The target is a bacterial pyroglutamyl-peptidase I, an enzyme that removes pyroglutamate from the amino terminus of peptides. Its site consists of an exposed β-strand, hydrophobic helical surfaces on either side, and polar loops at the rim. The binder is a 63-residue miniprotein. All structures and binding effects described here are computed, and none has been measured.

Target sequence: MNRYQPDFVLCIGQAGGRTSLTPERVAINQDDARISDNEDNQPIDRPIRPDGASDYFSSLPIKAMVQAIKKEGLPASVSNTAGTFVCSHLMYQALYLVEKKFPYVKAGFMHIPYMMEQVVNRPTTPAMSLVDIRRGIEAAIGAMIEHGDQDLKLVGGETH

Starting binder: MSDSLKIPPDQWGRRILMIAVSDDDLKVLEEVAENLRKFGLKGVEVRKETYEESKKRYKKALR

The two are predicted to dock like this:
């Protein structure tokens, strides 16, 4: 979280094996890495925050984001499984901080596919073109701005 | 021009922080940020944050 207190925080990371852009609904309080990261970290079944909630939900308008991506002609869906390592850890920590210190900030995570250049030598691995990934992220951000803060300001909306 | 970049002028004051997990993600997000700024959204910032940096940043932010 930067010191200028943004209105929105959007974290982005790649998820191998996915063919669509996937805003994440939830991050769980667990680090459990199948492989090491680039700095040789491999936590196994460790809580991210022993003092934190078991999970945190995205406060971004993830359904509106998916809808905007689809209107660009690109595949998208809400994911309920951010995983249990680097990406999920970042999402969890960001949402923990928002809850504790910056409750007016809206935050979340979106996974993107691999880019074509990353899979040139792996012809069975799913990927999306860099141009389409960029278009999808831009559409999601447009929806985030349009629906995120305005939805919270609506006076007469039904919330049941 | 893409409809995905239609941001109403009354929203141009919004501030967005985008956080990349890797260098590849960072390159994508820097291009997105450049486009958003061209369409008037001045408060766009991009960073990369590793697993270790996320652990350290949280501790500092809670002091």
């Amino acid at each position: 979280m930067n010191r200028y207190q943004p209105d929105f925080v959007l974290c982005i990371g790649q998820a191998g094996g996915r063919t669509s852009l996937t805003p994440e609904r939830v991050a769980i309080n667990q680090d459990d890495a199948r492989i090491s990261d680039n700095e040789d970290n491999q936590p196994i079944d460790r809580p991210i925050r022993p003092d934190g909630a078991s999970d945190y939900f995205s406060s971004l308008p993830i359904k509106a984001m998916v809808q905007a991506i689809k209107k660009e002609g690109l595949p998208a869906s809400v994911s309920n499984t951010a995983g249990t390592f680097v990406c999920s850890h970042l999402m969890y920590q960001a949402l923990y901080l928002v809850e504790k210190k910056f409750p007016y900030v809206k935050a979340g995570f979106m996974h993107i596919p691999y880019m074509m250049e990353q899979v040139v030598n792996r012809p069975t691995t799913p990927a999306m073109s860099l141009v389409d990934i960029r278009r999808g992220i831009e559409a999601a951000i447009g929806a985030m701005i349009e629906h995120g803060d305005q939805d919270l300001k609506l006076v007469g909306g039904e919330t049941h | 021009m893409s409809d995905s970049l239609k941001i109403p002028p009354d929203q141009w004051g919004r501030r967005i922080l985008m956080i990349a997990v890797s260098d590849d993600d960072l390159k994508v997000l820097e291009e997105v940020a450049e486009n958003l700024r061209k369409f008037g959204l001045k408060g766009v910032e991009v960073r990369k944050e590793t697993y270790e940096e996320s652990k350290k940043r949280y501790k500092k932010a809670l002091r």

Initially, binder residues 15 to 21 pair with target residues 7 to 12, with a binder helix on each flank. Each round mutates the template, the best design so far, and is judged against it. Mutated residues are the binder's, and the residues they touch are the target's.

The first round puts histidine in place of Ser4, which touches Glu72 and Ala139, leucine in place of Ala61, which meets Leu97 and Lys101, and phenylalanine in place of Leu62, which lies against Tyr96 and Lys101. Following these mutations, the complex shows essentially unchanged predicted binding, and the template stays. His4 keeps Glu72 and Leu61 keeps Leu97, but Phe62 finds no steady partner, so the added bulk seems to buy nothing.

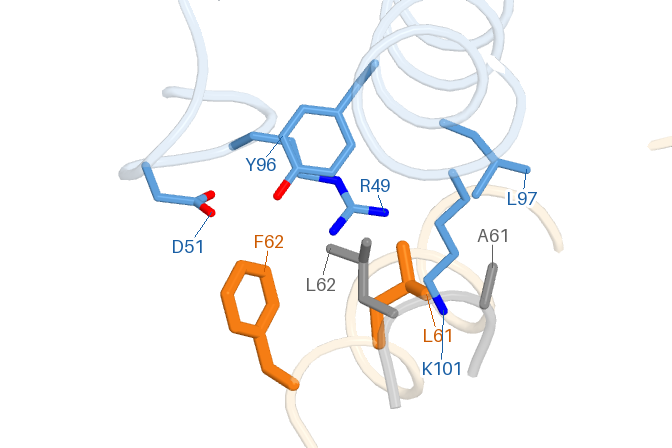
Phenylalanine in place of Leu62 and leucine in place of Ala61 near target Tyr96, Leu97 and Lys101, with old side chains gray, new ones orange and target residues blue. These views use one predicted model apiece and draw its polar contacts as dashes; a bond that most other predictions lack is treated as absent in the text.

The next round repeats the mutations at 4 and 62 and adds arginine in place of Glu45, which has no steady contact. Assuming the binder acquires all three, the complex is expected to be more stable, and this design becomes the template. His4 hydrogen-bonds to Glu72, while Phe62 only grazes Tyr96. Arg45 rests against Tyr4, which also gains hydrogen bonds to the backbone of binder Ile16 and Gly43. Securing Tyr4 is a plausible cause, though no mutation is isolated.

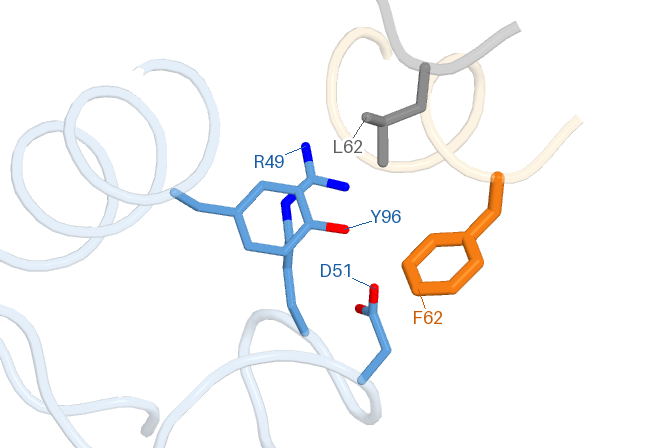
Phenylalanine in place of Leu62 near target Arg49, Asp51 and Tyr96.

Round three tries glutamine in place of Arg15, alanine in place of Val44 and tyrosine in place of Arg45, all formerly touching Tyr4, with leucine in place of Glu52, which hydrogen-bonds to Asn41. The variant is predicted to be affinity-lowering. Gln15 preserves the strand pairing, but Tyr4 is left with a glancing contact from Tyr45 and loses both new hydrogen bonds. Leu52 has no partner. Releasing Tyr4 and Asn41 probably accounts for the decline.

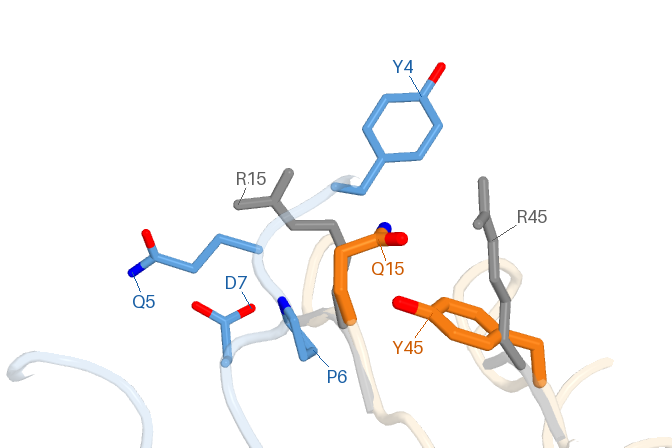
Glutamine in place of Arg15 and tyrosine in place of Arg45 beside target Tyr4 to Asp7.

The fourth round places phenylalanine at Leu17, which covers Pro6 and Val9, and serine at Glu49, which touches Leu90. Alanine replaces Gly13 and lysine replaces Ala20, which skim Asp7 and Ile12 respectively. After these mutations, the binder shows a large predicted loss in affinity. Phe17 trades Val9 for Tyr4, and binder Ile19 loses Leu90, suggesting that the ring fits poorly beside the paired strands.

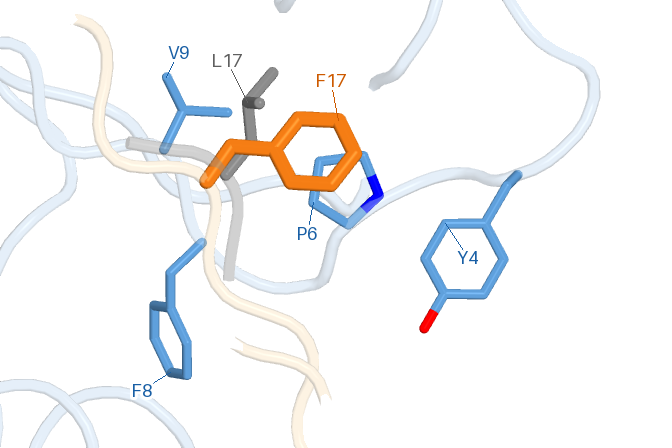
Phenylalanine in place of Leu17 among target Tyr4, Pro6, Phe8 and Val9.

Aromatic residues follow: tyrosine in place of Arg15, phenylalanine in place of Ala20, and tryptophan in place of both Glu49, beside Leu90, and Asp24, which touches Met115 and hydrogen-bonds to Gln118. The thing to know about this set is that it greatly weakens the modelled interaction. Tyr15 adds Gln5 and Phe20 reaches Gln14, but Trp24 forfeits the hydrogen bond and binder Ile19 loses Val9 and Leu90. Extra surface apparently cannot compensate for disturbed central packing.

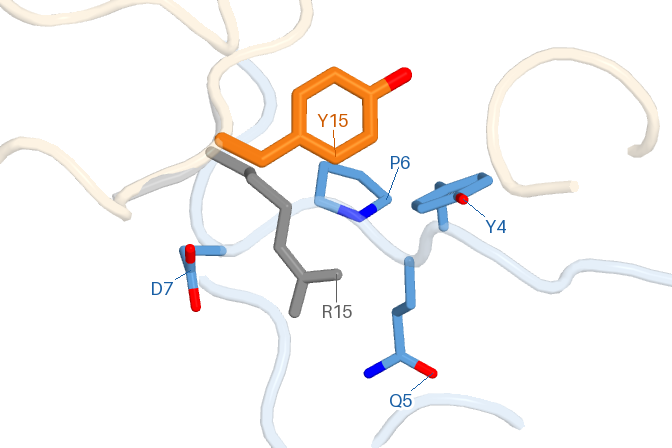
Tyrosine in place of Arg15 alongside target Tyr4 to Asp7.

Round six puts glutamine in place of Leu5, which brushes Glu138 and Gly142, and of Leu17, over Pro6 and Val9. Arginine replaces Tyr51, which hydrogen-bonds to Asp31 and nestles among Asn41, Pro43, Phe85 and His89. The change hurts predicted binding. The binder shifts, Gln5 meets Glu72, Gln17 loses Val9, and Arg51 holds nothing steadily. Both latter sites probably prefer the less polar originals.

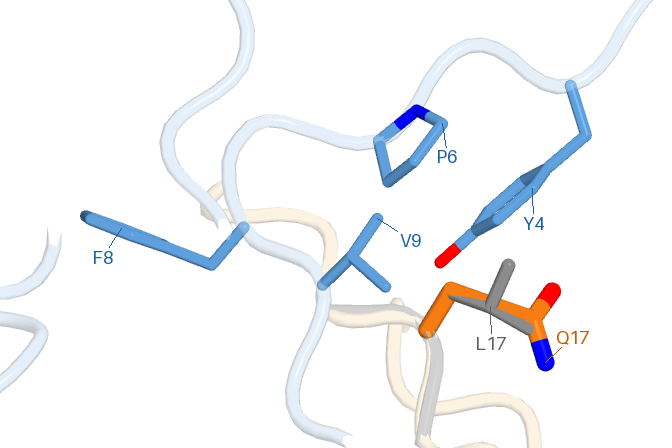
Glutamine in place of Leu17 near target Pro6, Phe8 and Val9.

The seventh round introduces lysine in place of Arg15 and glutamate in place of Arg45, both on Tyr4, tyrosine in place of Leu17, and alanine in place of Ile19, which spans Val9, Cys11 and Leu90. Following this, the complex shows impaired predicted binding. Tyr17 retains leucine's partners, but Ala19 reaches only Cys11, and neither Lys15 nor Glu45 holds Tyr4. The backbone pairing survives, which implies that it needs side-chain support.

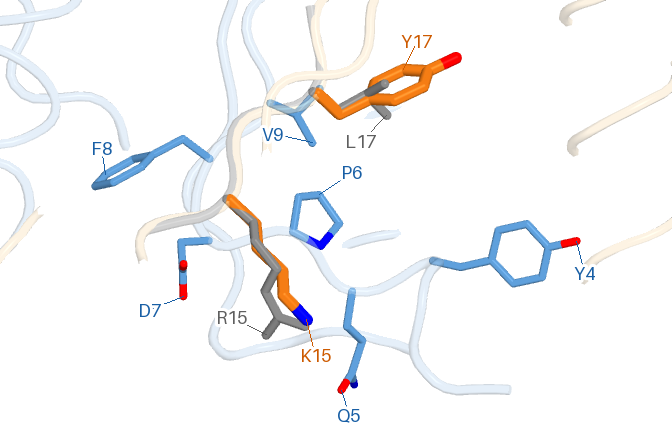
Lysine in place of Arg15 and tyrosine in place of Leu17 along target Tyr4 to Val9.

Next come asparagine in place of Asp24, the partner of Gln118, methionine in place of Arg45, on Tyr4, and histidine in place of Lys55, loosely near Asn41, His89 and Gln93. With these acquired, the complex is expected to be far less stable. Asn24 touches Gln118 without a hydrogen bond, Met45 keeps Tyr4, and His55 has no steady contact. Binder Ile19 again loses Leu90, but the contacts hardly explain so large a drop.

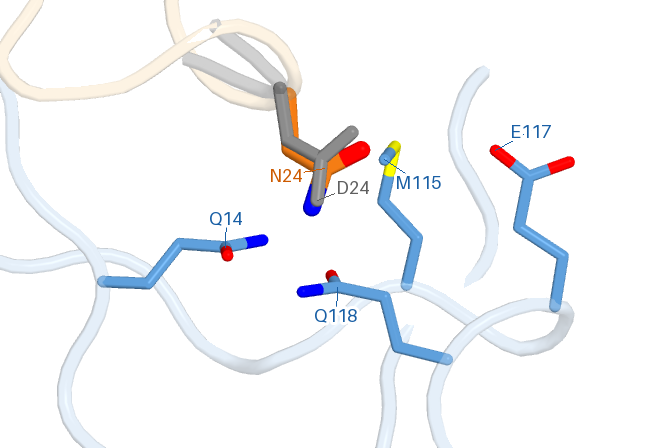
Asparagine in place of Asp24 near target Met115, Glu117 and Gln118.

Round nine tests tyrosine in place of Leu5, near Gly142, threonine in place of Leu36, which rests on Ile141, and glutamate in place of Arg14, which forms salt bridges with Asp7 and Asp149. This variant is computed to be strongly affinity-lowering. Tyr5 reaches Gly142 and Glu146, but Thr36 loses Ile141 and Glu14 loses both bridges. Repulsion by the aspartates and the loss of hydrophobic cover may both contribute.

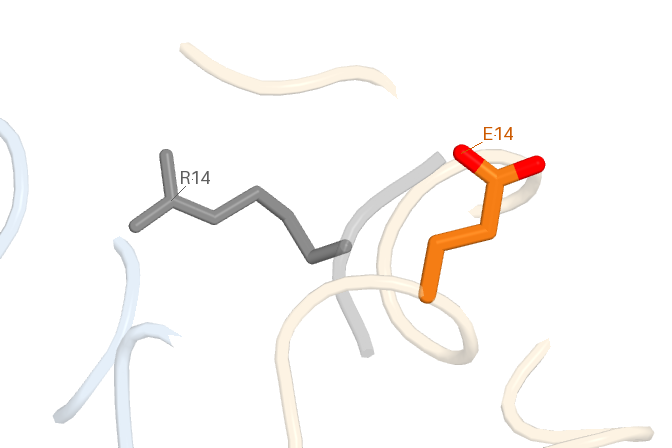
Glutamate in place of Arg14, with no target residue close enough to be drawn.

The tenth round puts phenylalanine in place of Leu5, of Glu31, which forms a salt bridge with Arg134, and of Tyr58, which touches Arg49 and Gln93. Isoleucine replaces Phe62, at the edge of Tyr96. Afterwards, the binder shows a predicted loss in affinity. All three new rings add packing, yet the salt bridge disappears, and binder Ile16 and Leu29 lose Met144 and Ile137. Gains at the rim seem to cost more central contacts.

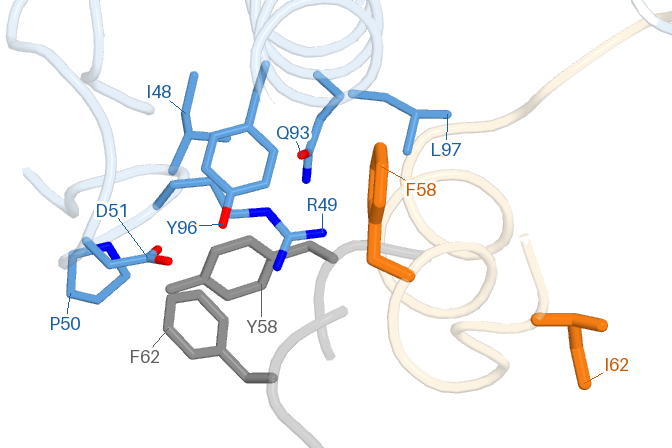
Phenylalanine in place of Tyr58 and isoleucine in place of Phe62 near target Arg49, Gln93, Tyr96 and Leu97.

Round eleven alters the tail, with proline in place of Tyr58, on Arg49 and Gln93, and glutamate, leucine and glutamine in place of Lys59, Ala61 and Arg63, none of which has a steady contact. The notable point is that this strengthens the modelled interaction, and the design becomes the template. Pro58 keeps Arg49, and Leu61 settles onto Leu90, Gln93 and Ala94. The unmutated Phe62 now occupies a hydrophobic pocket formed by Pro6, Val9, Ala94, Leu97, Val98, Phe102 and Val105. Since Leu61 brought no evident benefit in the first round, its neighbours, perhaps the rigid proline, may be needed to redirect the tail.

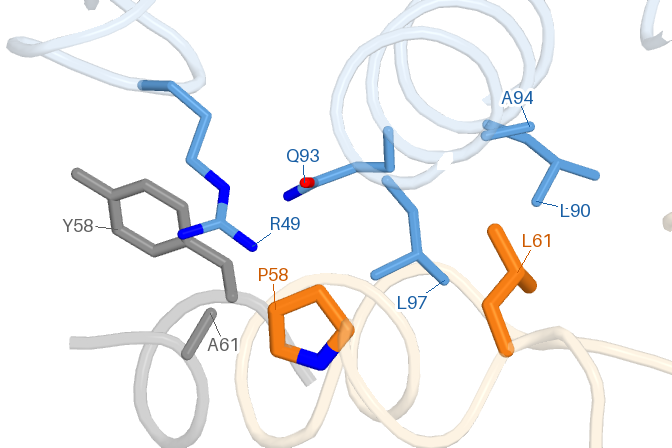
Proline in place of Tyr58 and leucine in place of Ala61 against target Arg49, Leu90, Gln93 and Ala94.

The twelfth round tries phenylalanine in place of Ile19 and tryptophan in place of Leu61, both on Leu90, tyrosine in place of Glu31, paired with Arg134, and isoleucine in place of Arg45, on Tyr4. The change is predicted to hurt binding. Trp61 keeps leucine's partners and Tyr31 hydrogen-bonds to Arg134, but Phe19 loses Leu90, Ile45 loses Tyr4, and binder Phe62 loses Ala94. The larger rings may crowd one another.

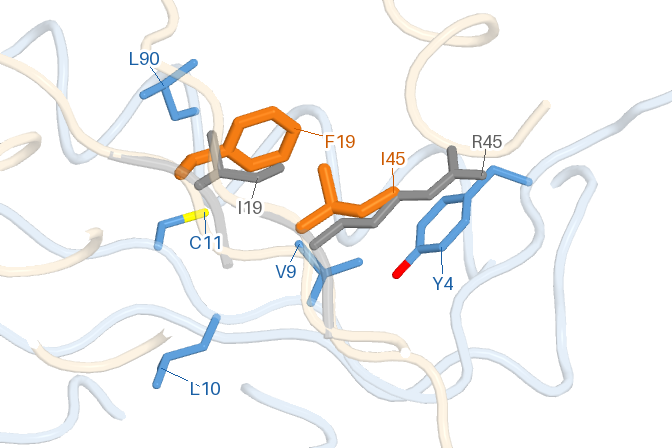
Phenylalanine in place of Ile19 and isoleucine in place of Arg45 near target Tyr4, Val9, Cys11 and Leu90.

Round thirteen places lysine at Ile16, which covers Phe8, Met144 and Ile145, isoleucine at Asp25, beside Gly13, and methionine at Glu49, on Leu90. Following these mutations, predicted binding is about unchanged, and the template stays. Lys16 assumes the contacts previously made by Arg15, suggesting that the strand slips by one residue. Ile25 reaches Gln14 and Ile112, perhaps offsetting lost packing at binder Ile19, while Met49 keeps Leu90.

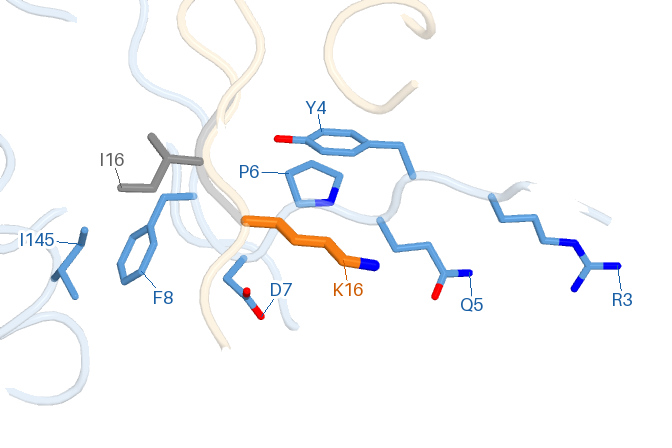
Lysine in place of Ile16 near target Tyr4, Pro6, Asp7 and Phe8.

The following round puts phenylalanine in place of the unengaged Met1, glutamine in place of Met18, which skims Leu10 and Ile141, and isoleucine in place of Leu29, on Ile12 and Ile137, and of Leu41, on Ile145. With these, the complex is expected to be about as stable as before, so the template is retained. Ile29 loses Ile137 and Ile41 loosens, while Phe1 stays free and Gln18 marginal. Small gains elsewhere may balance these losses.

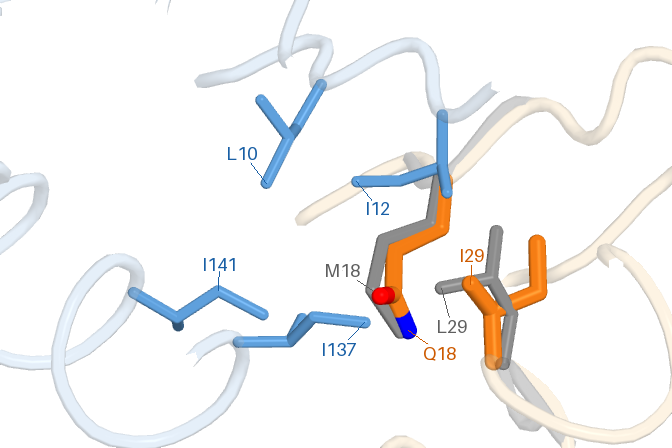
Isoleucine in place of Leu29 and glutamine in place of Met18 near target Leu10, Ile12, Ile137 and Ile141.

Round fifteen tests serine in place of His4, hydrogen-bonded to Glu72, tryptophan in place of Arg15, on Tyr4 and Pro6, glutamine in place of Asp25, beside Gly13, and aspartate in place of Phe62, in its pocket. The variant is predicted to be affinity-lowering. Trp15 and Gln25 add contacts, but Ser4 loses the hydrogen bond and Asp62 leaves the pocket, probably because burying a carboxylate there is costly.

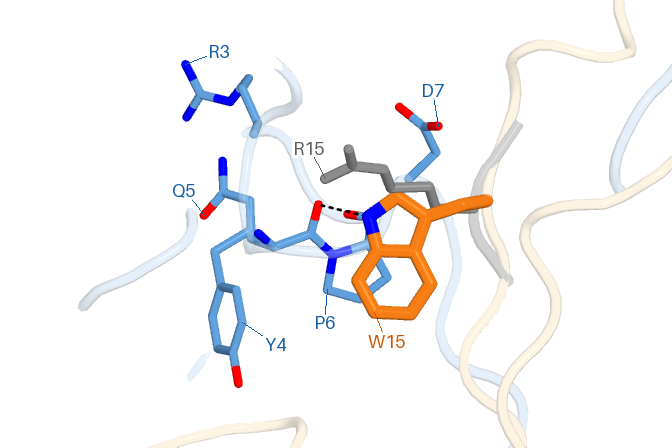
Tryptophan in place of Arg15 beside target Arg3 to Asp7.

Round sixteen introduces threonine in place of His4, on Glu72, valine in place of Leu17, over Pro6 and Val9, tryptophan in place of Met18, near Leu10, and arginine in place of Tyr51, bonded to Asp31. After these mutations, the binder shows a large predicted loss in affinity. Thr4 still bonds to Glu72, but Arg51 merely brushes Val86. Val17 and Trp18 each inherit contacts from the preceding position, and binder Val21 unpairs from Ile12. A slipped strand and the missing tyrosine are likely causes.

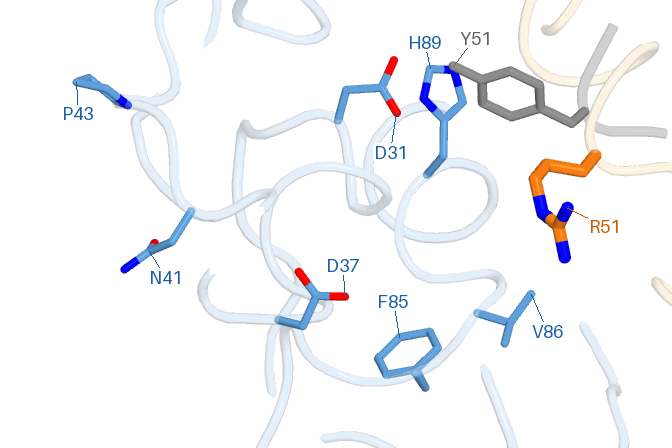
Arginine in place of Tyr51 near target Asp31, Asn41, Phe85, Val86 and His89.

The best design is that of round eleven, predicted to bind better than the start through a confidently modelled interface. It carries His4, Arg45, Pro58, Glu59, Leu61, Phe62 and Gln63.

Final binder: MSDHLKIPPDQWGRRILMIAVSDDDLKVLEEVAENLRKFGLKGVRVRKETYEESKKRPEKLFQ

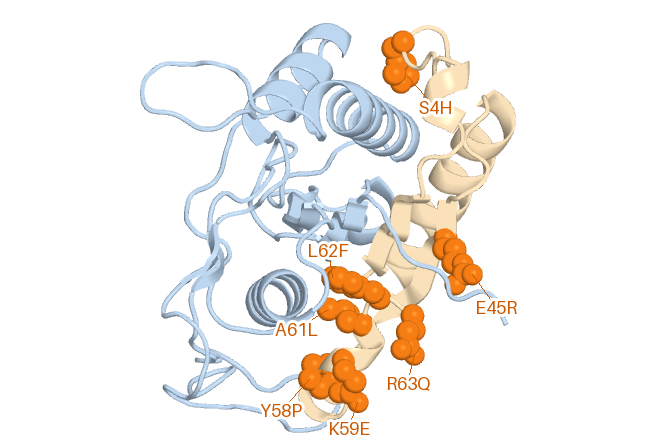
The final complex, with the target pale blue, the binder pale orange and side chains that differ from the start as orange spheres.

Because mutations always came in groups, individual preferences remain inferences. The predictions favor a binder strand paired with target residues 7 to 12, with medium aliphatic side chains at 17 and 19 covering target Val9 and Leu90. They favor arginines at binder 15 and 45 around target Tyr4, and a hydrophobic face, including Leu36, against the target helix bearing Ile141. On the other flank, they favor binder Tyr51 at target Asp31 and a tail that delivers Leu61 and Phe62 to the hydrophobic surface around target Ala94. At the rim, the preferred partners for target Glu72, Asp7, Gln118 and Arg134 are binder His4, Arg14, Asp24 and Glu31. The predictions disfavor rings at binder 17 or 19, an acid at 14, charge at 51 or 62, and bulk that adds peripheral contacts while loosening the central strand.